# A minibinder meets a Caryophanon macro domain

Our target is a macro domain-containing protein from Caryophanon, with this sequence: MPYEFVNTPIEQMSVEAIVNPTNMFMQFSEGLSARLSECAGPAMQQDCTKLAPLHADEILITQGYNLPAKWVLHVLVPQWIEQGEEAISLCYARILQDAVTQRIHSLAMPLLCCEQVGFPKERSRQLATEVMDVFLRKHPTLHIYITDEQTPSA

We start from this minibinder of 92 residues: GRRKLSERHIDKALEFMIEHGAITQKAVDKMSDEQKNDKANEVFDQITQQFYEPGLTLKELAKKFPPFSEEDLIELAKLDPEVYEAFKKQLQ

Predicted starting complex, target first:
């Protein structure tokens, strides 16, 4: 399988890249981003503050700092309530395309919009699967881990 | 609970967020006055944070956060005495 679903916390994933869904100012103050920031050390937040704000069409790549992953792909959380589910699918697609462009062969990412803004996990999984099924036919060397961690109910 | 910003400053903050794709005009049209003020405060908090770290000048902040001018930033800073004193020191 070119992708698999895992329960491992994303900050513990030893892969080439992980995805950090975050706010436009890249303030890593809560949730998954806070865990990543704590594990990465203070330099990640310091560097990202200088590079903010993020545009919705942008993926910012940084080194992994003290994380086991080599790279971190920072992305703006899709505004799905206002923009519809298509914004989530587009975000998944942009992430995969950027991973290929950067020659990343192993990527871990969370289910988008779930922890951050309460989107249903099963539906995000379906959207991710639809995008990955189409995309990975053309890119068989990319392996993806979808993390489904202990996310509190909002 | 947050600073009550002028309508003009709220509008500029929301315009900034729309330009970056962080919110849509459709979403803004559905927001209450309180929700708009809260969103605008997020932008001002970021402006003040970048003034201290990494330490941008008022001129650099205005460039990074259009459509805010330097005058807009000084006016907004009056709502936060610590920030206002820091901005005043930069102008000396």
């Amino acid at each position: 399988m070119p992708y698999e679903f895992v329960n491992t916390p994303i900050e513990q994933m030893s892969v080439e890249a992980i995805v950090n869904p975050t706010n436009m100012f890249m303030q890593f103050s809560e949730g998954l981003s806070a865990r990543l920031s704590e594990c990465a050390g203070p330099a990640m937040q310091q560097d990202c503050t200088k590079l903010a704000p993020l545009h919705a069409d942008e993926i910012l790549i940084t080194q992994g700092y003290n994380l086991p992953a080599k790279w971190v792909l920072h992305v703006l959380v899709p505004q799905w309530i206002e923009q519809g589910e298509e914004a989530i699918s587009l975000c998944y697609a942009r992430i995969l395309q950027d991973a290929v462009t950067q020659r990343i062969h192993s990527l871990a990412m969370p289910l988008l919009c779930c922890e951050q803004v309460g989107f249903p996990k099963e539906r995000s999984r379906q959207l991710a699967t639809e995008v990955m099924d189409v995309f990975l036919r053309k890119h068989p060397t990319l392996h993806i881990y979808i993390t489904d961690e202990q996310t509190p109910s909002a | 609970g947050r600073r009550k910003l002028s309508e003009r400053h709220i509008d500029k903050a929301l315009e900034f967020m729309i330009e970056h794709g962080a919110i849509t005009q459709k979403a803004v049209d559905k927001m209450s006055d309180e929700q708009k003020n809260d969103k605008a405060n997020e932008v001002f908090d970021q402006i003040t944070q970048q003034f201290y770290e990494p330490g941008l000048t008022l001129k650099e902040l205005a460039k990074k956060f259009p459509p805010f001018s330097e005058e807009d930033l000084i006016e907004l800073a009056k709502l936060d005495p610590e920030v206002y004193e820091a901005f005043k020191k930069q102008l000396q």

The site is built largely from the target's loops. One presents the hydrophobic pair Met24 and Phe25, with Gln27 nearby. Another stretch runs from a helix end at Thr49, Lys50 and Leu51 into a loop spanning Ala52 to Ala56. The region from Gln79 to Gln83 adds a further surface.

Everything we will look at, structures and outcomes alike, is computed rather than measured, so each statement about binding comes from a prediction of the interface. We compare each design with the best so far, which I will call the working design. Substitutions are always in the binder.

## The backbone around target Lys50

We begin with K64M, and the predicted verdict is that binding worsens. Binder Lys64, in helix 4, hydrogen-bonds to the backbone of target Lys50 and Ala52 and rests against Pro53. Methionine has a similar reach but cannot donate hydrogen bonds to backbone oxygens. That is a likely cause, although the variant's placement is too uncertain for us to describe its contacts. We keep Lys64.

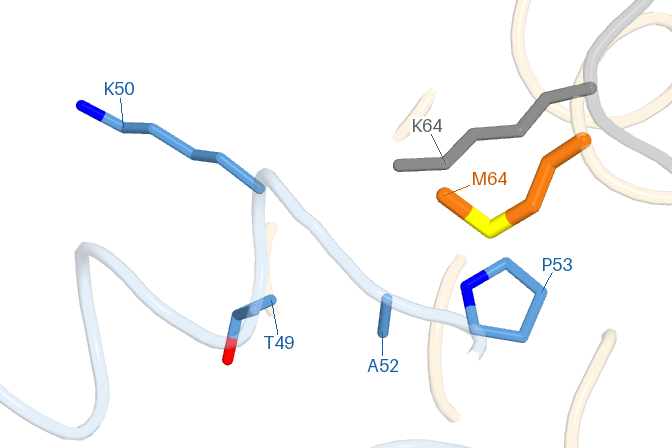
K64M beside target Thr49, Lys50, Ala52 and Pro53, with the old side chain in gray, the new one in orange and target residues in blue. Here and below, any dashes link polar atoms that lie close in one sampled model; the discussion ignores those that don't recur across predictions.

## The surface around target Met24 and Phe25

The interaction made by the F16L variant is predicted to gain strength over the working design. Binder Phe16, in helix 1, lies against target Met24, Phe25 and Pro53, and leucine keeps Met24 and Phe25. Elsewhere, binder Lys64 gains a hydrogen bond to the backbone of target Thr49, while binder Met17 eases away from Met24. Perhaps the smaller side chain lets the surfaces settle together differently. We carry F16L forward.

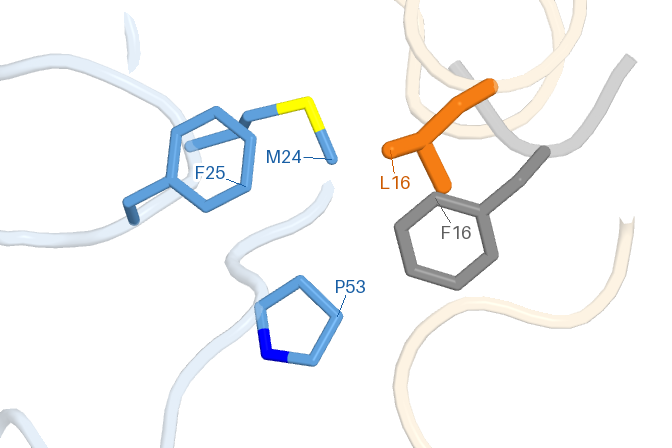
F16L with target Met24, Phe25 and Pro53.

Applied to this binder, H20F+K39L+Q46A+P54G is predicted to benefit binding. Like the histidine before it, binder Phe20 contacts target Met24, Pro53 and His55, and its backbone hydrogen-bonds to that of Ala56. Binder Leu39 gives up the lysine's bond to the backbone of target Gln79 and only grazes Trp80. Binder Ala46 keeps target Phe25 but loses Gln27, and binder Gly54 brushes target Lys50. The bond from binder Lys64 to target Thr49 also goes.

These contacts do not explain the gain, and we cannot credit any single substitution. All four enter the working design.

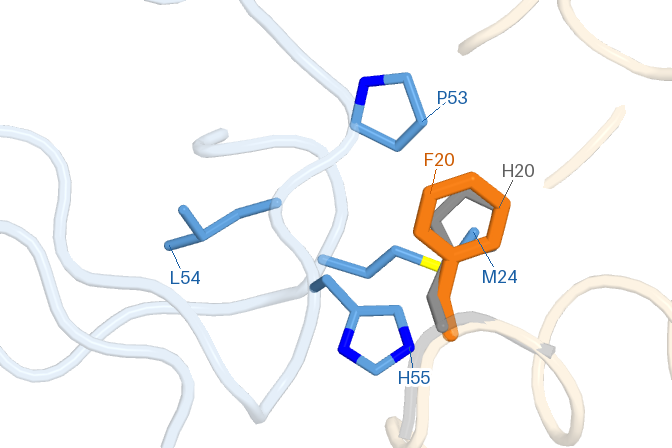
H20F with target Met24, Pro53, Leu54 and His55.

Under M17F+L61I, predicted binding is better. Binder Met17 hardly reaches target Met24, whereas Phe17 sits against both Met24 and Phe25, and binder Leu16 now packs steadily against Phe25. An aromatic ring suits this pair, offering a broad nonpolar face to a methionine and another ring. Binder position 61 has no consistent target contact before or after, so Phe17 is the more obvious explanation, though it is never tested alone. We keep both substitutions.

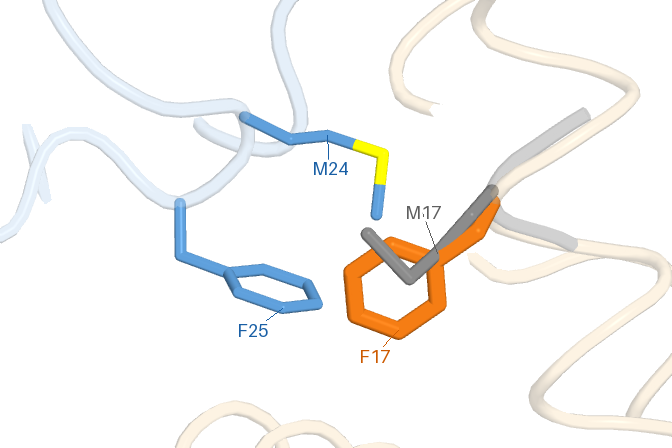
M17F with target Met24 and Phe25.

In the I23L+E42I+A46W+F65Y variant, the binder's modelled hold on the target is far weaker. In the working design, binder Ala46 and Phe65 both lie against target Phe25, with Phe65 also meeting Pro53. Binder Ile23 and Glu42 just skim target Gln79 and Phe25, respectively. The variant has no reliable bound arrangement to inspect. Tryptophan in place of alanine could crowd Phe25, but the other substitutions may share the blame. We keep none of them.

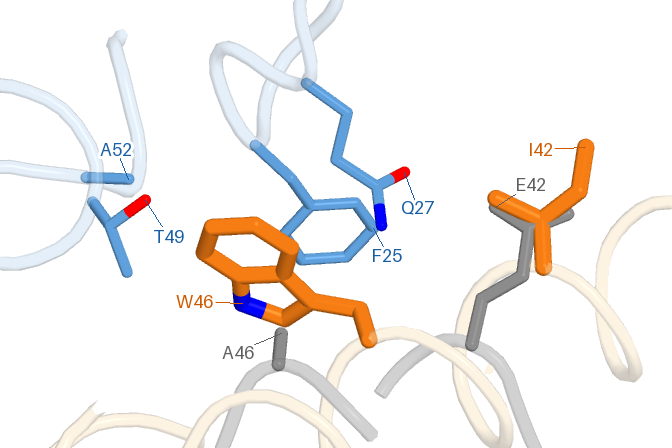
A46W+E42I with target Phe25, Gln27, Thr49 and Ala52.

## Along the target from Thr49 to Ala56

With F20Q in place, the prediction is that the binder plausibly binds worse. Binder Gln20 retains the backbone hydrogen bond with target Ala56 and the contacts with Met24 and Pro53, but loses His55. I would infer that a flexible, polar amide covers this patch less well than the ring does. Phe20 stays.

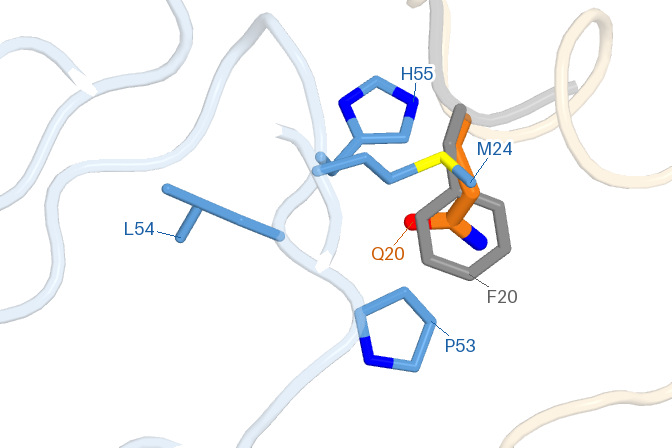
F20Q with target Met24, Pro53, Leu54 and His55.

For F20V+Q49H, the computed verdict is that binding holds about steady. Binder Val20 keeps all the phenylalanine's partners, including target His55, which suggests that a ring is not essential here. At binder position 49, glutamine leans on target Thr49, while histidine turns to pack against and hydrogen-bond with Gln27. Binder Lys64 loses its bond to target Ala52. Gains and losses may cancel, and the working design is unchanged.

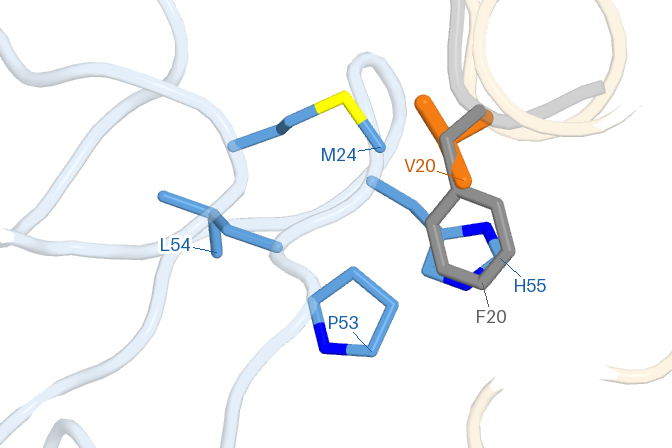
F20V with target Met24, Pro53, Leu54 and His55.

The interaction made by the V43L+Q50T variant is predicted to lose strength against the working design. Binder position 43 meets target Phe25 either way. Binder Gln50 hydrogen-bonds to the backbone of target Thr49 and Ala52, but the shorter threonine scarcely reaches Thr49. Although binder Lys64 picks up target Leu51, binder Leu16 loses Phe25 and binder Ala22 loses its backbone bond to Gln79. Extra bulk at 43 or reduced reach at 50 could be shifting the fit. We leave both behind.

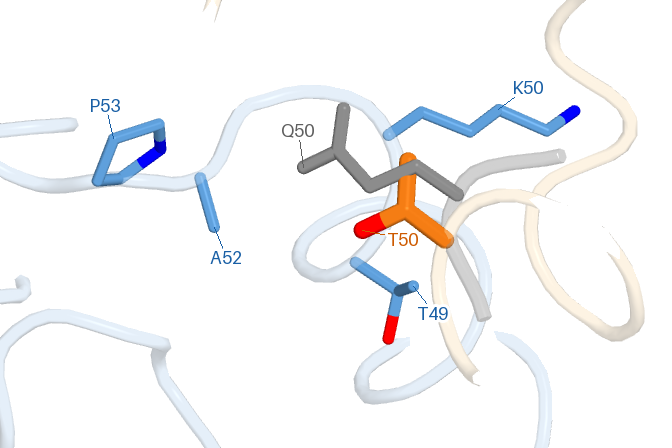
Q50T with target Thr49, Lys50, Ala52 and Pro53.

Applied together, F20I+V43I+Q50E+L56Q are predicted to be severely detrimental to binding. The variant cannot be placed on the target with confidence, so we reason from the old contacts. Glutamate at binder position 50 cannot donate the glutamine's hydrogen bonds to the target backbone, and binder Leu56, which lies against target Lys50, becomes polar. The isoleucines also reshape side chains facing target Met24 and Phe25. We cannot separate these effects, and we discard the set.

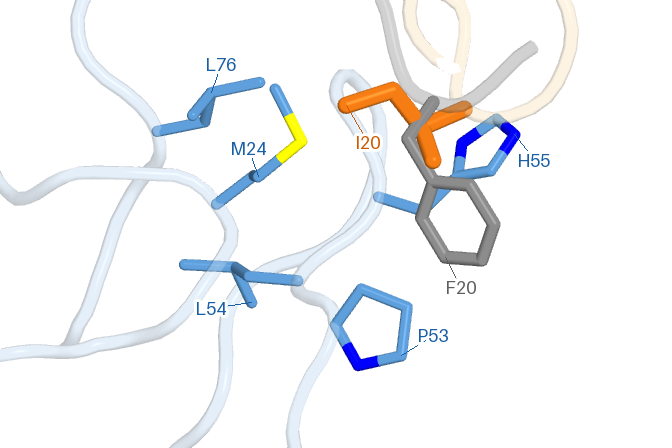
F20I with target Met24, Pro53, Leu54, His55 and Leu76.

Under Q50D+K64M, computed binding is far worse. In the working design, binder Gln50 bonds to the backbone of target Thr49 and Ala52, and binder Lys64 to that of Lys50, Leu51 and Ala52. The replacements still touch this stretch, but those hydrogen bonds vanish. Binder Ala22 also loses target Met24 and Gln79.

The end of a helix typically exposes carbonyl oxygens, which welcome a positive donor. Removing lysine while bringing in a negative aspartate probably suits them poorly, consistent with what we saw for K64M alone. Neither substitution is kept.

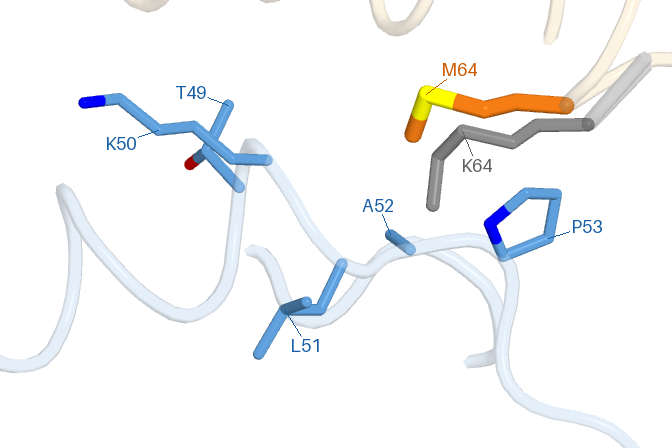
K64M with target Thr49, Lys50, Leu51, Ala52 and Pro53.

## Around target His55, Gln79 and Gln27

In the F20H+Q49E variant, the binder's predicted hold is essentially unchanged. Histidine, the starting residue at binder position 20, keeps target Met24, Pro53 and His55 and the backbone bond with Ala56. Binder Glu49 makes only glancing contact with target Gln27 and Thr49. Both positions appear to have some latitude, which is another reason not to credit H20F alone for the earlier gain. We stay with Phe20 and Gln49.

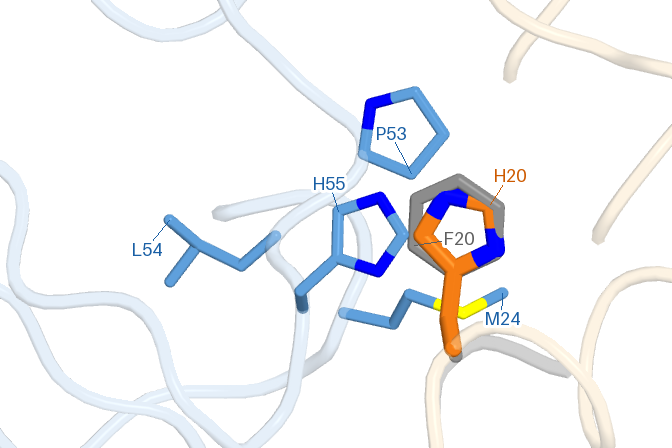
F20H with target Met24, Pro53, Leu54 and His55.

With A22F+I23A in place, the binder plausibly binds worse, as modelled. Both residues are in the loop after binder helix 1. Phe22 keeps target Met24 and adds His55, Ala56 and Leu76, but the backbone hydrogen bond to Gln79 goes, as does the light touch that binder Ile23 makes there. Farther away, binder Gln49 loses target Thr49, and binder Gln50 loses its bond to Ala52. The ring may be gaining local contact at the expense of the overall fit. We retain Ala22 and Ile23.

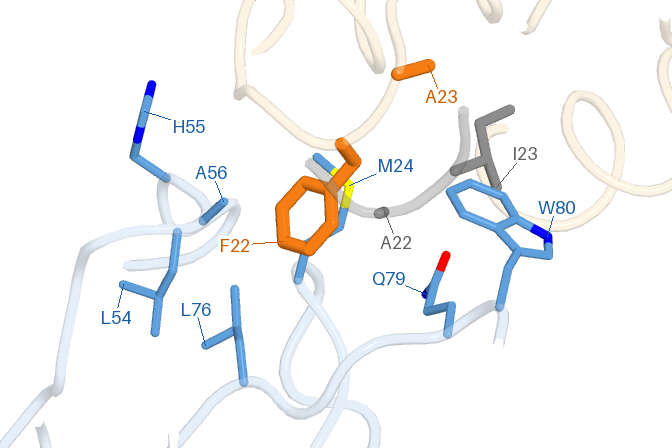
A22F+I23A with target Met24, Leu54, His55, Ala56, Leu76, Gln79 and Trp80.

For Q49G, the predicted verdict is that binding stays about level. Binder Gln49 rests against target Thr49, and glycine leaves only a trace of that contact. Since the entire side chain can go with little effect, it probably contributes little. The working design keeps its glutamine.

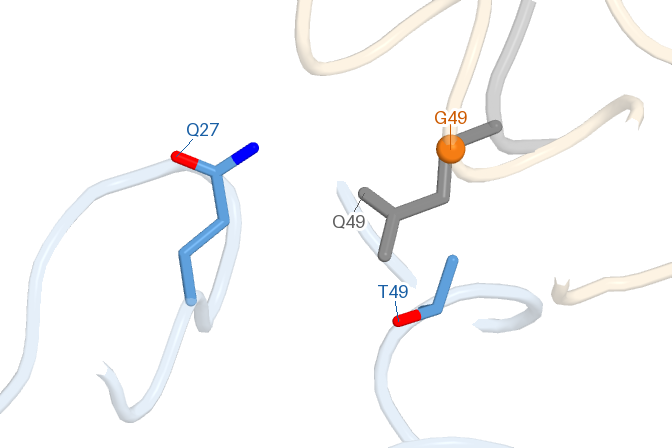
Q49G with target Gln27 and Thr49.

## The neighbours of target Ala52 and Pro53

The interaction made by the F20Q+G54W variant is predicted to lose a great deal of strength. Binder Gln20 again lets go of target His55. Binder Gly54 only brushes target Thr49 and Lys50, while tryptophan presses against the target's Gln46 and Lys50. Binder Ala22 gains target Leu76, but binder Gln50 loses its bond to Ala52. The drop exceeds that for F20Q alone, suggesting that the bulky tryptophan adds a cost in this setting. We take neither substitution.

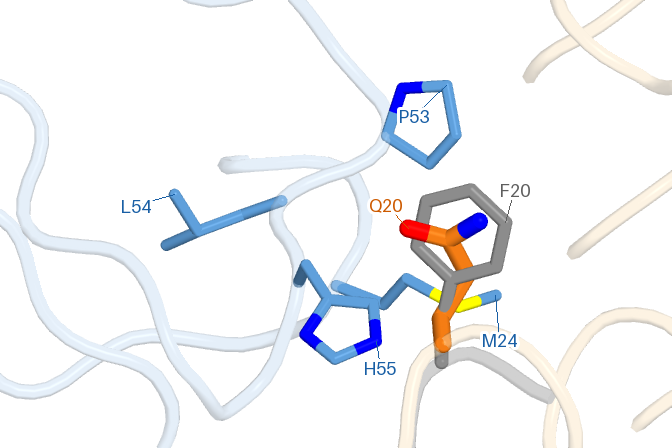
F20Q with target Met24, Pro53, Leu54 and His55.

Applied to this binder, E19A+Q50M is predicted to help binding. Binder position 19 grazes target His55 both before and after. At binder position 50, methionine trades the glutamine's hydrogen bonds for packing against target Ala52, so those bonds are evidently dispensable here. A long, uncharged side chain may be what matters, which would fit the designs containing threonine, aspartate and glutamate. Removing the charge at position 19 may also contribute. Both substitutions join the working design.

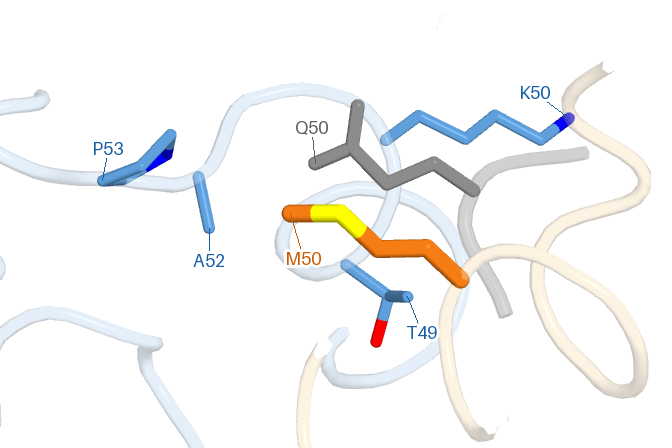
Q50M with target Thr49, Lys50, Ala52 and Pro53.

In the L16I+F65Y variant, the binder's computed hold is far weaker. Binder Ile16 keeps target Met24 but loses Phe25, perhaps because it branches closer to the backbone than leucine. Binder Tyr65 keeps target Phe25 and Pro53, yet brings a hydroxyl toward a nonpolar surface. Both designs containing F65Y fare very poorly, though neither isolates it. We keep Leu16 and Phe65.

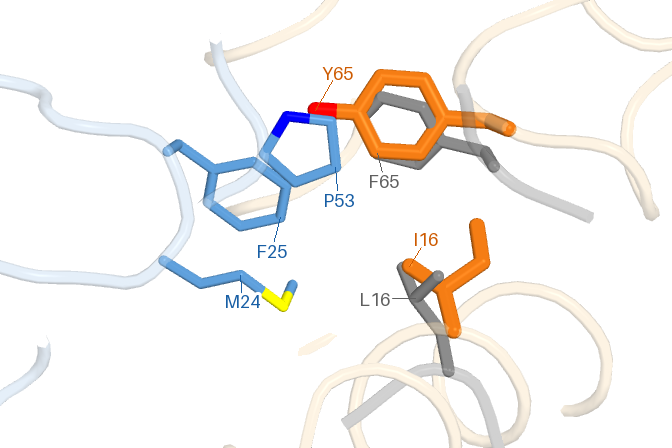
L16I+F65Y with target Met24, Phe25 and Pro53.

## The whole interface

The best design overall carries F16L+M17F+E19A+H20F+K39L+Q46A+Q50M+P54G+L61I. It is predicted to bind far better than the starting design, and its interface is modelled with confidence.

Here is its sequence: GRRKLSERHIDKALELFIAFGAITQKAVDKMSDEQKNDLANEVFDAITQMFYEGGLTLKEIAKKFPPFSEEDLIELAKLDPEVYEAFKKQLQ

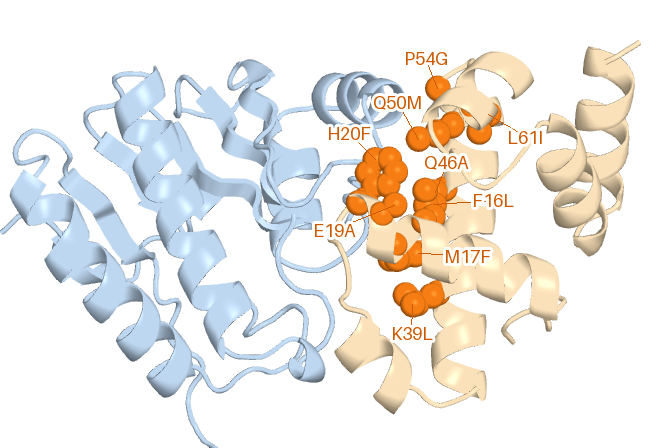
The final complex, with the target in pale blue, the binder in pale orange and side chains that differ from the start as orange spheres.

So what does this target want? The predictions favor a closely fitted hydrophobic surface around its Met24, Phe25 and Pro53, supplied by binder Leu16, Phe17, Val43, Ala46 and Phe65. Shape appears to matter more than size, since leucine outdoes phenylalanine at position 16. Binder position 20 pairs its backbone with target Ala56 and does best with a side chain that also reaches His55, as phenylalanine, histidine and valine do.

Along the target backbone from Lys50 to Ala52, the predictions favor a positive hydrogen-bond donor, binder Lys64, accompanied by a long, uncharged residue such as Met50. In the final model, binder Leu56 meets target Lys50, and binder Ile23 and Leu39 add nonpolar contact with target Trp80. Binder position 49 is permissive.

On the binder, the predictions argue directly against methionine at 64 and glutamine at 20. With less certainty, because these substitutions came in combinations, they also disfavor large aromatics at 22, 46 and 54, short or acidic residues at 50, larger side chains at 43, isoleucine at 16 and tyrosine at 65.